The target was a PAS fold-4 domain-containing protein from Cyanobacteriota. Its site centred on a β-sheet, with an exposed edge strand and a partly hydrophobic face bordered by charged residues.

Target sequence: MIRLLSKGQVQTIAGILIVDSNRRMVSLNRKFIDMWDVPQQIIVSQNEEKALELASLLVEDANSFLNSVAKLYIHTELEIYDTIKLKDGRMFERHSRPQWLENKNVGRIWRFREITECNCSLEVTAIEKKLLLFPANYQVK

Starting 70-residue minibinder: DDEKKEEAIKYVVKELKEEYGVDLTEDELEEVKEELIKDDDYIIFGSNDLESYFLVYKALITEKIEEENQ

In silico complex, binder last:
């Protein structure tokens, strides 16, 4: 069944990537794989840097995209909330925050949600003014 | 290692209460975690340490909490 997106409808499903302190992808969901067209060999490798390189080919401003991620892995305490414009016209809301277990950084969560026109004009404006916090980790089935 | 999984669950229970006001027993957290893995189609890579279990378990549950608050 094809679902028509109506005006004002909010997409609640997020693409999630969880990375440990060694930049290994320890968990991700199907939504993330679909949003970023992640190849299976990259998933099996757990290599976040390689996934990032391939993802950069999809974004309009690859250098800004890559630099923002590099900053977060240098300044591991930082959280961000921003938007990413893709070459195909899609826009993603991005949230990222570190994860701590008793004062030790154990990893970082990345959350991506696709923004629609109705979503963007009404609810994204309110959301973009907030900094949001998110967490970490999984096992392979 | 079941001992590390159990320890990780205890840390997640504590954090959910302190940061989200969510009061789950360890058994309830385990049930919610298993349901989320099935429903949201997550791939989980195996690891045998406390930090990895904590990272994954916390993320699964807190993402669901954030999704429901939208």
């Amino acid at each position: 069944m094809i679902r028509l997106l109506s005006k004002g409808q909010v997409q609640t499903i997020a693409g999630i990537l969880i990375v440990d302190s060694n930049r290994r992808m320890v968990s991700l969901n199907r939504k993330f794989i679909d949003m970023w067209d992640v190849p299976q060999q990259i998933i099996v490798s757990q290599n976040e840097e390689k996934a990032l390189e391939l993802a950069s080919l999809l974004v309009e401003d690859a250098n800004s995209f890559l630099n923002s991620v590099a900053k977060l892995y240098i300044h591991t305490e930082l959280e961000i909330y921003d938007t990413i414009k893709l070459k195909d016209g899609r826009m993603f809301e991005r949230h990222s925050r570190p994860q701590w277990l008793e004062n030790k950084n154990v990893g970082r969560i990345w959350r991506f949600r696709e923004i629609t026109e109705c979503n963007c004009s009404l609810e994204v404006t309110a959301i973009e003014k907030k900094l949001l916090l998110f967490p970490a980790n999984y096992q392979v089935k | 290692d079941d001992e590390k999984k159990e320890e990780a669950i205890k840390y997640v229970v504590k954090e959910l209460k302190e940061e989200y006001g969510v009061d789950l027993t360890e058994d309830e957290l385990e049930e919610v975690k298993e349901e989320l893995i099935k429903d949201d189609d997550y791939i989980i890579f195996g690891s045998n340490d406390l930090e990895s279990y904590f990272l994954v378990y916390k993320a699964l549950i807190t993402e669901k909490i954030e999704e429901e608050n939208q």

All structures were computer models, and every effect on binding was predicted from them rather than measured.

At the start, the binder's short strand paired with the target's edge around Leu28, while its third helix lay across target Ile18, Leu101 and Val106. Each step altered the reference, meaning the best design so far. Replaced residues are always the binder's.

## Step 1: Leu50 and Val56

The first variant had tyrosine in place of Leu50 and alanine in place of Val56, and was predicted to bind far more loosely than the reference. Tyrosine still touched target Leu101, but alanine lost valine's packing against target Val26 and Ser27. The binder shifted, so lost support beside the edge strand was only one possible cause.

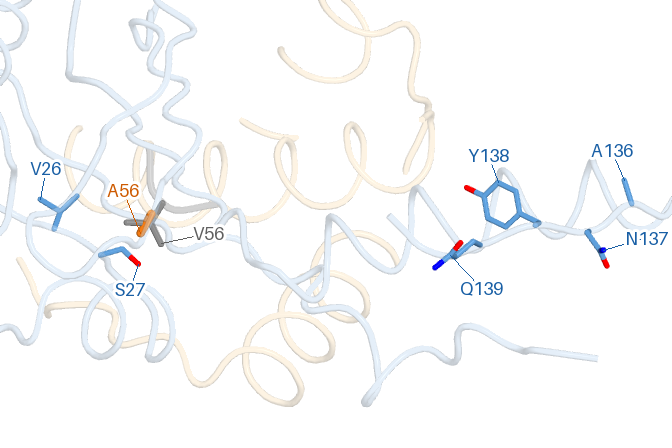
Alanine in place of Val56 near target Val26 and Ser27, with the old side chain gray, the new one orange and target residues blue. Throughout, dashed lines are the polar contacts of just the one model drawn; some don't hold up in repeat predictions, and the text doesn't count them.

## Step 2: Phe45, Ser52 and Leu55

In the model, histidine in place of Phe45, lysine in place of Ser52 and tyrosine in place of Leu55 appeared to compromise binding severely. Histidine kept phenylalanine's contacts, and lysine only grazed target Val26. Tyrosine gained hydrogen bonds to the target backbone but lost leucine's packing on Asp20 and Gly107. Its ring may have fitted poorly, since the binder moved and its Tyr11 left the target.

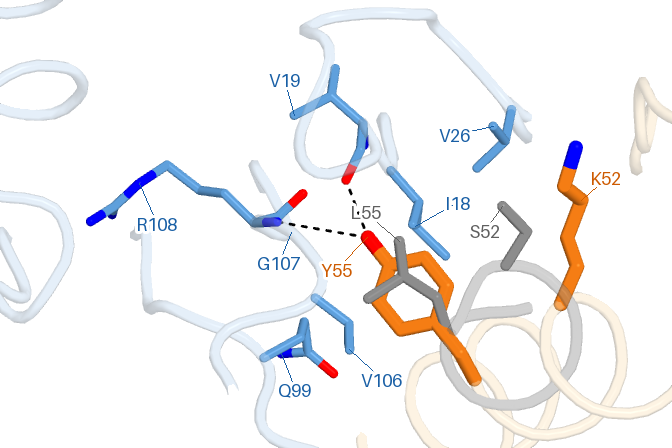
Tyrosine in place of Leu55 and lysine in place of Ser52, with target Ile18, Val26, Gln99 and Val106.

## Step 3: Val32 and Glu35

Once leucine was introduced in place of Val32 and lysine in place of Glu35, the predicted interaction strengthened. Neither second-helix position held a steady target contact before or after, so direct contacts did not explain the gain. Elsewhere, binder Thr62 gained a hydrogen bond to target Arg97. This design became the reference.

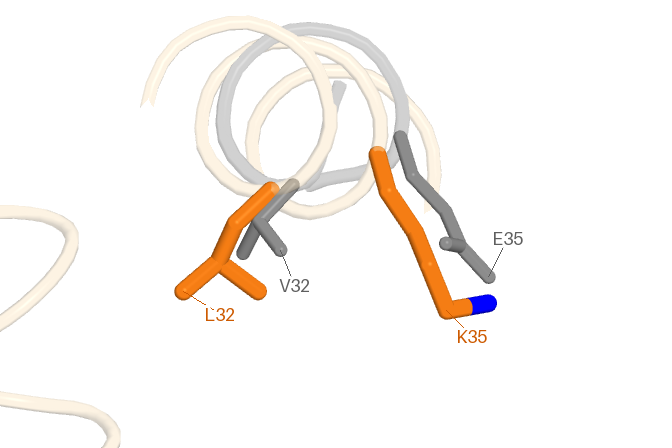
Leucine in place of Val32 and lysine in place of Glu35, with no target residue close enough to draw.

## Step 4: Val56, Lys58 and Ala59

Next came isoleucine in place of Val56, phenylalanine in place of Lys58 and threonine in place of Ala59, giving a tighter predicted binder. Isoleucine kept the packing on target Val26 and Ser27, and threonine that on Ile18 and Ile109. Phenylalanine rested against target Gln99, which lysine had only brushed. The helix may have filled the sheet face better, and all three replacements were carried forward.

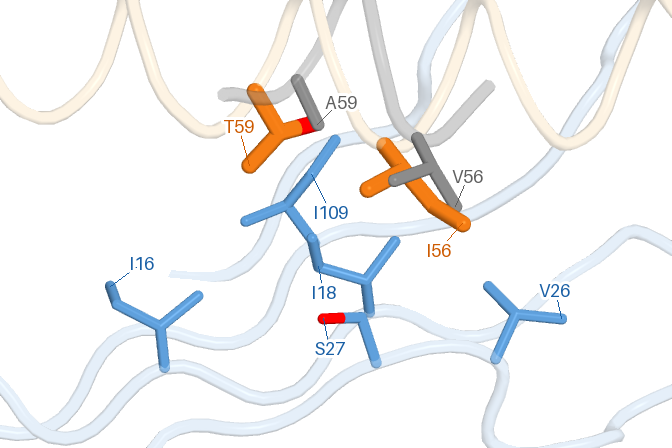
Isoleucine in place of Val56 and threonine in place of Ala59, with target Ile18, Val26, Ser27 and Ile109.

## Step 5: Tyr42, Ile56 and Glu68

Aspartate in place of Tyr42, leucine in place of Ile56 and serine in place of Glu68 appeared to cut predicted binding sharply. Tyrosine had covered target Ile16, Leu28 and Asn29, whereas aspartate paired its backbone with Arg30. Leucine moved from target Val26 and Ser27 to Ile18, and serine picked up Leu132. The strand pairing had slipped, perhaps because a charge suited that greasy patch poorly.

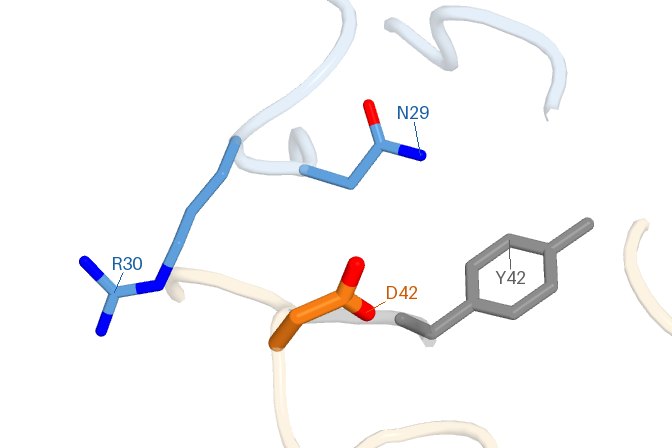
Aspartate in place of Tyr42 near target Asn29 and Arg30, with the old binder laid onto the new pose.

## Step 6: Asp41, Ile56 and Phe58

Once glycine stood in place of Asp41, valine in place of Ile56 and lysine in place of Phe58, predicted binding stayed about the same. Glycine lost the salt bridge to target Arg30 but kept the backbone hydrogen bond. Valine touched target Val26 and Ser27 only lightly, while lysine hydrogen-bonded to Gln99. Neither the salt bridge nor the larger hydrophobic side chains seemed essential, and the reference stayed.

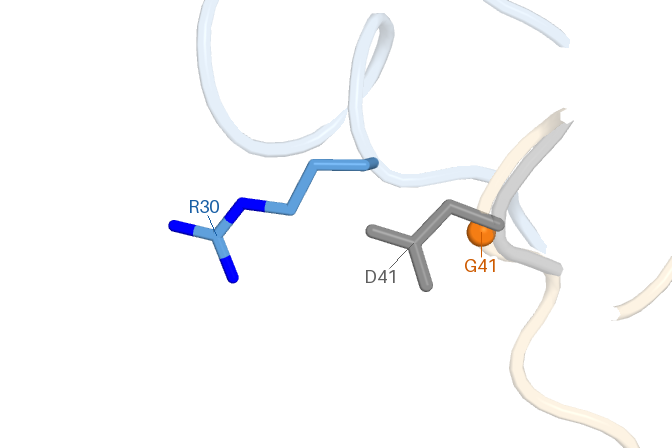
Glycine in place of Asp41, beside target Arg30.

## Step 7: Ile43, Glu51 and Gln70

This variant carried glutamate in place of Ile43, glutamine in place of Glu51 and threonine in place of Gln70, and was predicted to be a far looser binder. Glutamate kept the strand's hydrogen bonds but set a charge against target Leu28, where shedding water would be costly. Glutamine lost the salt bridge to target Lys104, and threonine a faint contact with Arg113. Either change of charge could have been responsible.

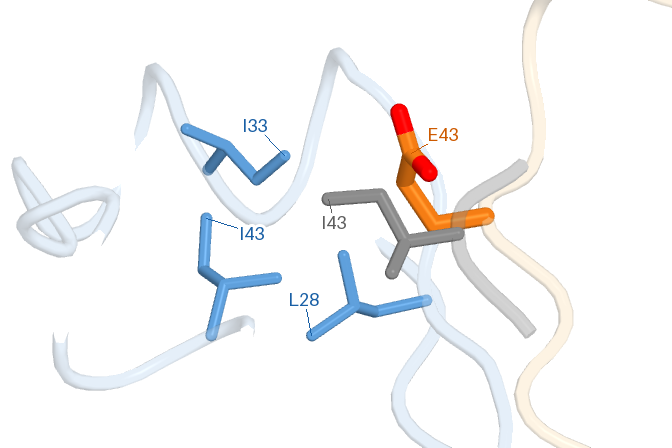
Glutamate in place of binder Ile43, with the target's Leu28, Ile33 and Ile43.

## Step 8: Asp41 and Glu68

By prediction, glycine in place of Asp41 and leucine in place of Glu68 appeared neutral. Position 68 had no steady target contact with either residue. Although the binder shifted, glycine again kept the backbone bond to target Arg30, further suggesting that aspartate's side chain was dispensable. The reference was retained.

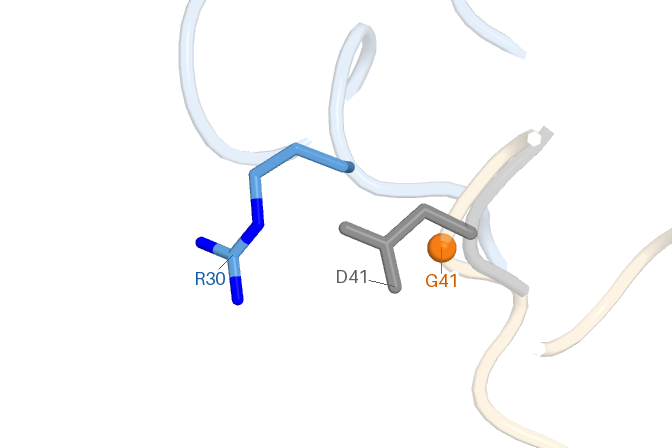
Glycine in place of Asp41, next to target Arg30.

## Step 9: Tyr11 and Glu68

Once glutamate was put in place of Tyr11 and tryptophan in place of Glu68, the modelled interaction weakened. Tyrosine had packed on target Leu101 and Glu102 and hydrogen-bonded to the latter. Glutamate lost those contacts and brought a like charge near Glu102. As tryptophan made no steady contact, position 11 was the likelier cause.

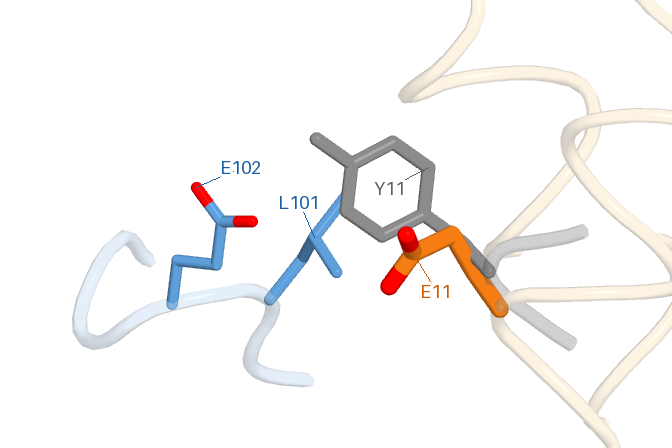
Glutamate in place of Tyr11, with target Leu101 and Glu102.

## Step 10: Asp40, Tyr42 and Ile44

With serine in place of Asp40, serine in place of Tyr42 and valine in place of Ile44, the design was predicted to bind about as tightly as the reference, which was kept. Positions 40 and 44 remained marginal contacts. Serine at 42 gave up target Ile16 and Leu28, keeping Asn29. Losing the ring was thus tolerable here, which pointed to aspartate itself or its companion replacements in step 5.

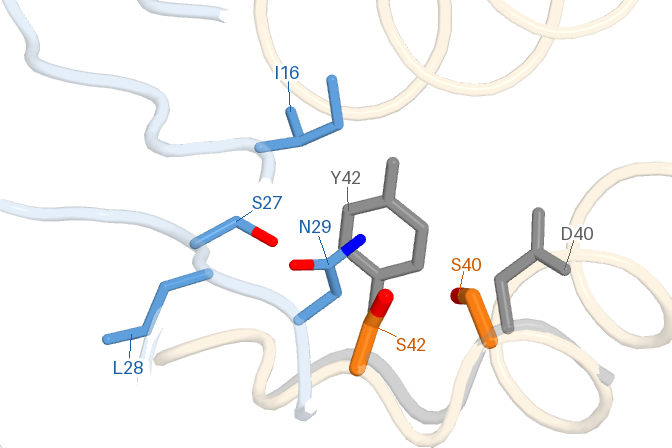
Serines in place of Tyr42 and Asp40, with target Ile16, Ser27, Leu28 and Asn29.

## Step 11: Asp40, Asp41 and Lys64

Leucine in place of Asp40, glycine in place of Asp41 and tyrosine in place of Lys64 appeared to boost predicted binding. Where aspartate had skimmed target Asn29 and Arg30, leucine packed on Val10, Gln11 and Thr12, and both it and glycine made backbone bonds to Arg30. Tyrosine reached target Val10, while lysine had made no steady contact. Binder Leu32, Lys35 and Leu36 also engaged this N-terminal loop. The added hydrophobic surface plausibly gave the loop somewhere to settle, and the design became the reference.

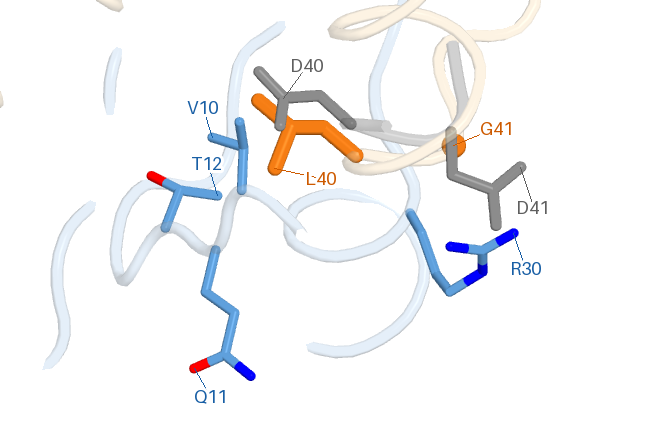
Leucine in place of Asp40 and glycine in place of Asp41, with target Val10, Gln11, Thr12 and Arg30.

## Step 12: Leu40, Asn48 and Leu55

Once phenylalanine was introduced in place of Leu40, aspartate in place of Asn48 and valine in place of Leu55, predicted binding weakened. Phenylalanine kept target Thr12 but lost Val10 and Gln11, and aspartate lost a slight contact with Val26. The shorter valine held only target Ile18 and Gln99 from leucine's broad patch. Both leucines had apparently matched their surroundings better.

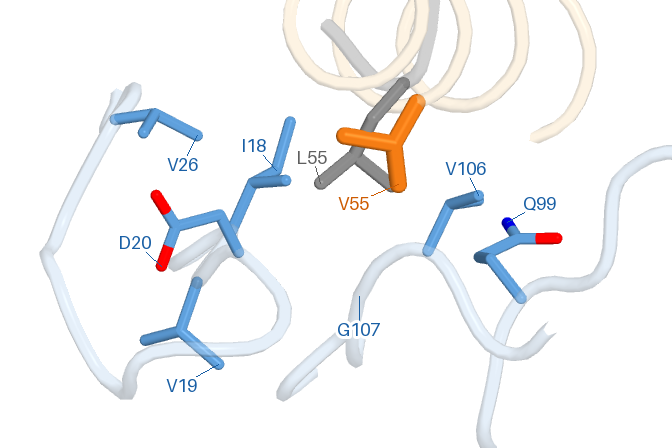
Valine in place of Leu55, with target Ile18, Asp20, Gln99, Val106 and Gly107.

## Step 13: Glu28 and Lys38

The next design had tyrosine in place of Glu28 and leucine in place of Lys38, and was a far looser binder in the model. Neither new residue held a target contact, and of the old pair only lysine had grazed Arg30. The binder shifted, and its Leu32, Lys35 and Leu36 lost their contacts with the target's N-terminal loop. The effect seemed indirect, and the contacts did not reveal its cause.

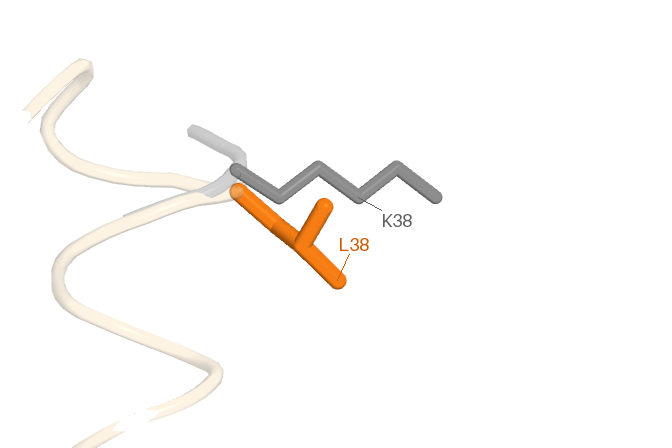
Leucine in place of Lys38, with no target residue close enough to draw.

## Step 14: Ile44, Phe45 and Phe54

In the prediction, glutamine in place of Ile44, tryptophan in place of Phe45 and alanine in place of Phe54 appeared to compromise binding heavily. Position 44 stayed marginal, and tryptophan spread onto target Met25 through Leu28. Alanine, however, lost phenylalanine's packing on target Gln99 and scarcely reached Leu101. That gap may have outweighed the wider contact, or tryptophan may have crowded the edge.

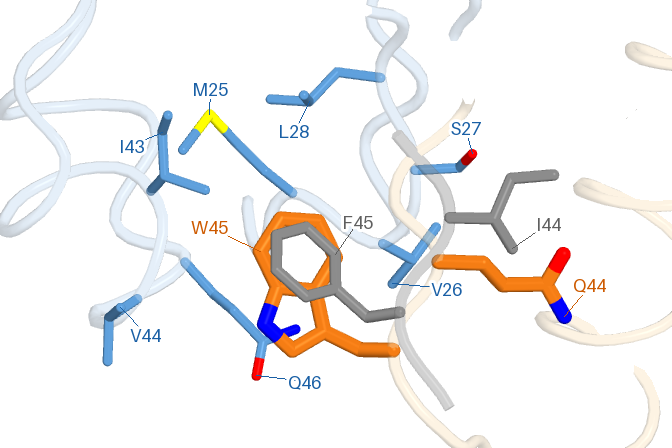
Tryptophan in place of Phe45 and glutamine in place of Ile44, with target Met25, Val26, Leu28 and Gln46.

## Step 15: Leu32 and Ile43

Once threonine stood in place of Leu32 and leucine in place of Ile43, the computed interaction persisted largely unaltered. Threonine still packed on target Leu4. Leucine lost contact with the target's own Ile43 but kept the hydrogen bonds to Ser27 and Leu28. Unlike glutamate earlier, it left this position nonpolar, which may explain the tolerance. The reference stood.

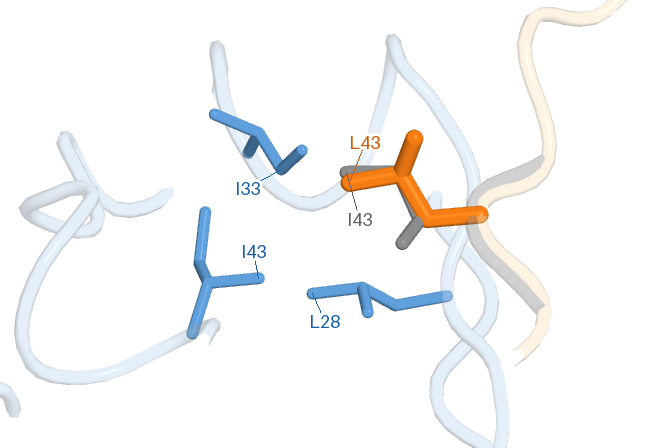
Leucine in place of binder Ile43, with the target's Leu28, Ile33 and Ile43.

## Step 16: Glu31, Leu32 and Phe54

Tyrosine in place of Glu31, lysine in place of Leu32 and tyrosine in place of Phe54 gave a looser predicted binder than the reference. Positions 31 and 32 lost target Leu5 and Leu4, respectively, and neighbouring loop contacts went too. Tyrosine at 54 kept target Leu101 but lost Gln99. Lysine was plausibly a poor partner for Leu4, though its effect was not isolated.

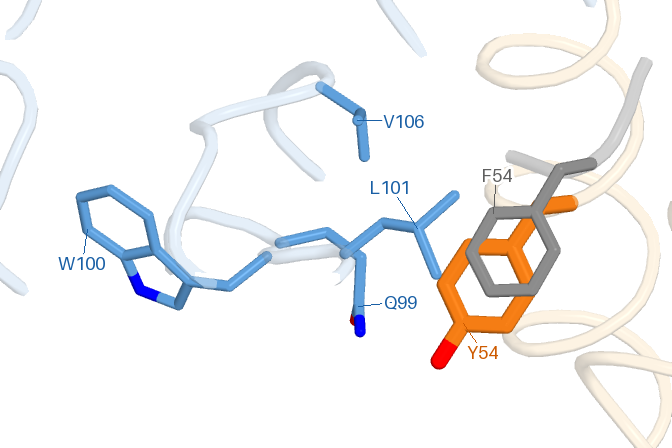
Tyrosine in place of Phe54, with target Gln99, Trp100, Leu101 and Val106.

## The final design

The best design came from step 11 and combined the replacements of steps 3, 4 and 11. It was predicted to bind far better than the start, with a confidently modelled interface.

Final sequence: DDEKKEEAIKYVVKELKEEYGVDLTEDELEELKEKLIKDLGYIIFGSNDLESYFLIYFTLITEYIEEENQ

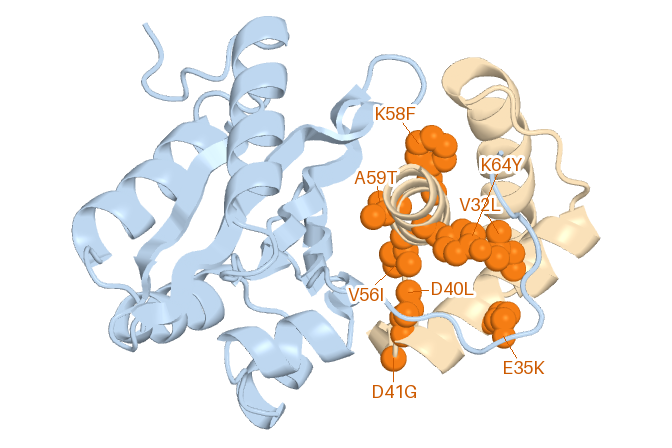
The final complex, with the target pale blue, the binder pale orange and side chains that differ from the start as orange spheres.

## What the target wanted

The predictions favored a binder that paired its backbone with target Ser27, Leu28 and Arg30. Along that edge, binder position 43 suited isoleucine or leucine, 42 accepted tyrosine or serine, 41 needed no side chain, and the best design kept Phe45.

On the sheet face, they favored binder Leu55 at the centre, Phe54 against target Leu101, and isoleucine or valine at 56, with Thr59 over target Ile18. At the rim, binder Tyr11 lay against target Leu101 and Glu51 paired with Lys104. The target's N-terminal loop added a further surface, met by binder Leu40 and Tyr64 around Val10, and by leucine or threonine at 32 against Leu4.

The predictions disfavored designs with acidic residues at binder positions 11, 42 or 43, alanine at 54 or 56, tyrosine or valine at 55, or changes to the second helix that loosened the target's loop. Because replacements always came in groups, each of these preferences remained an inference.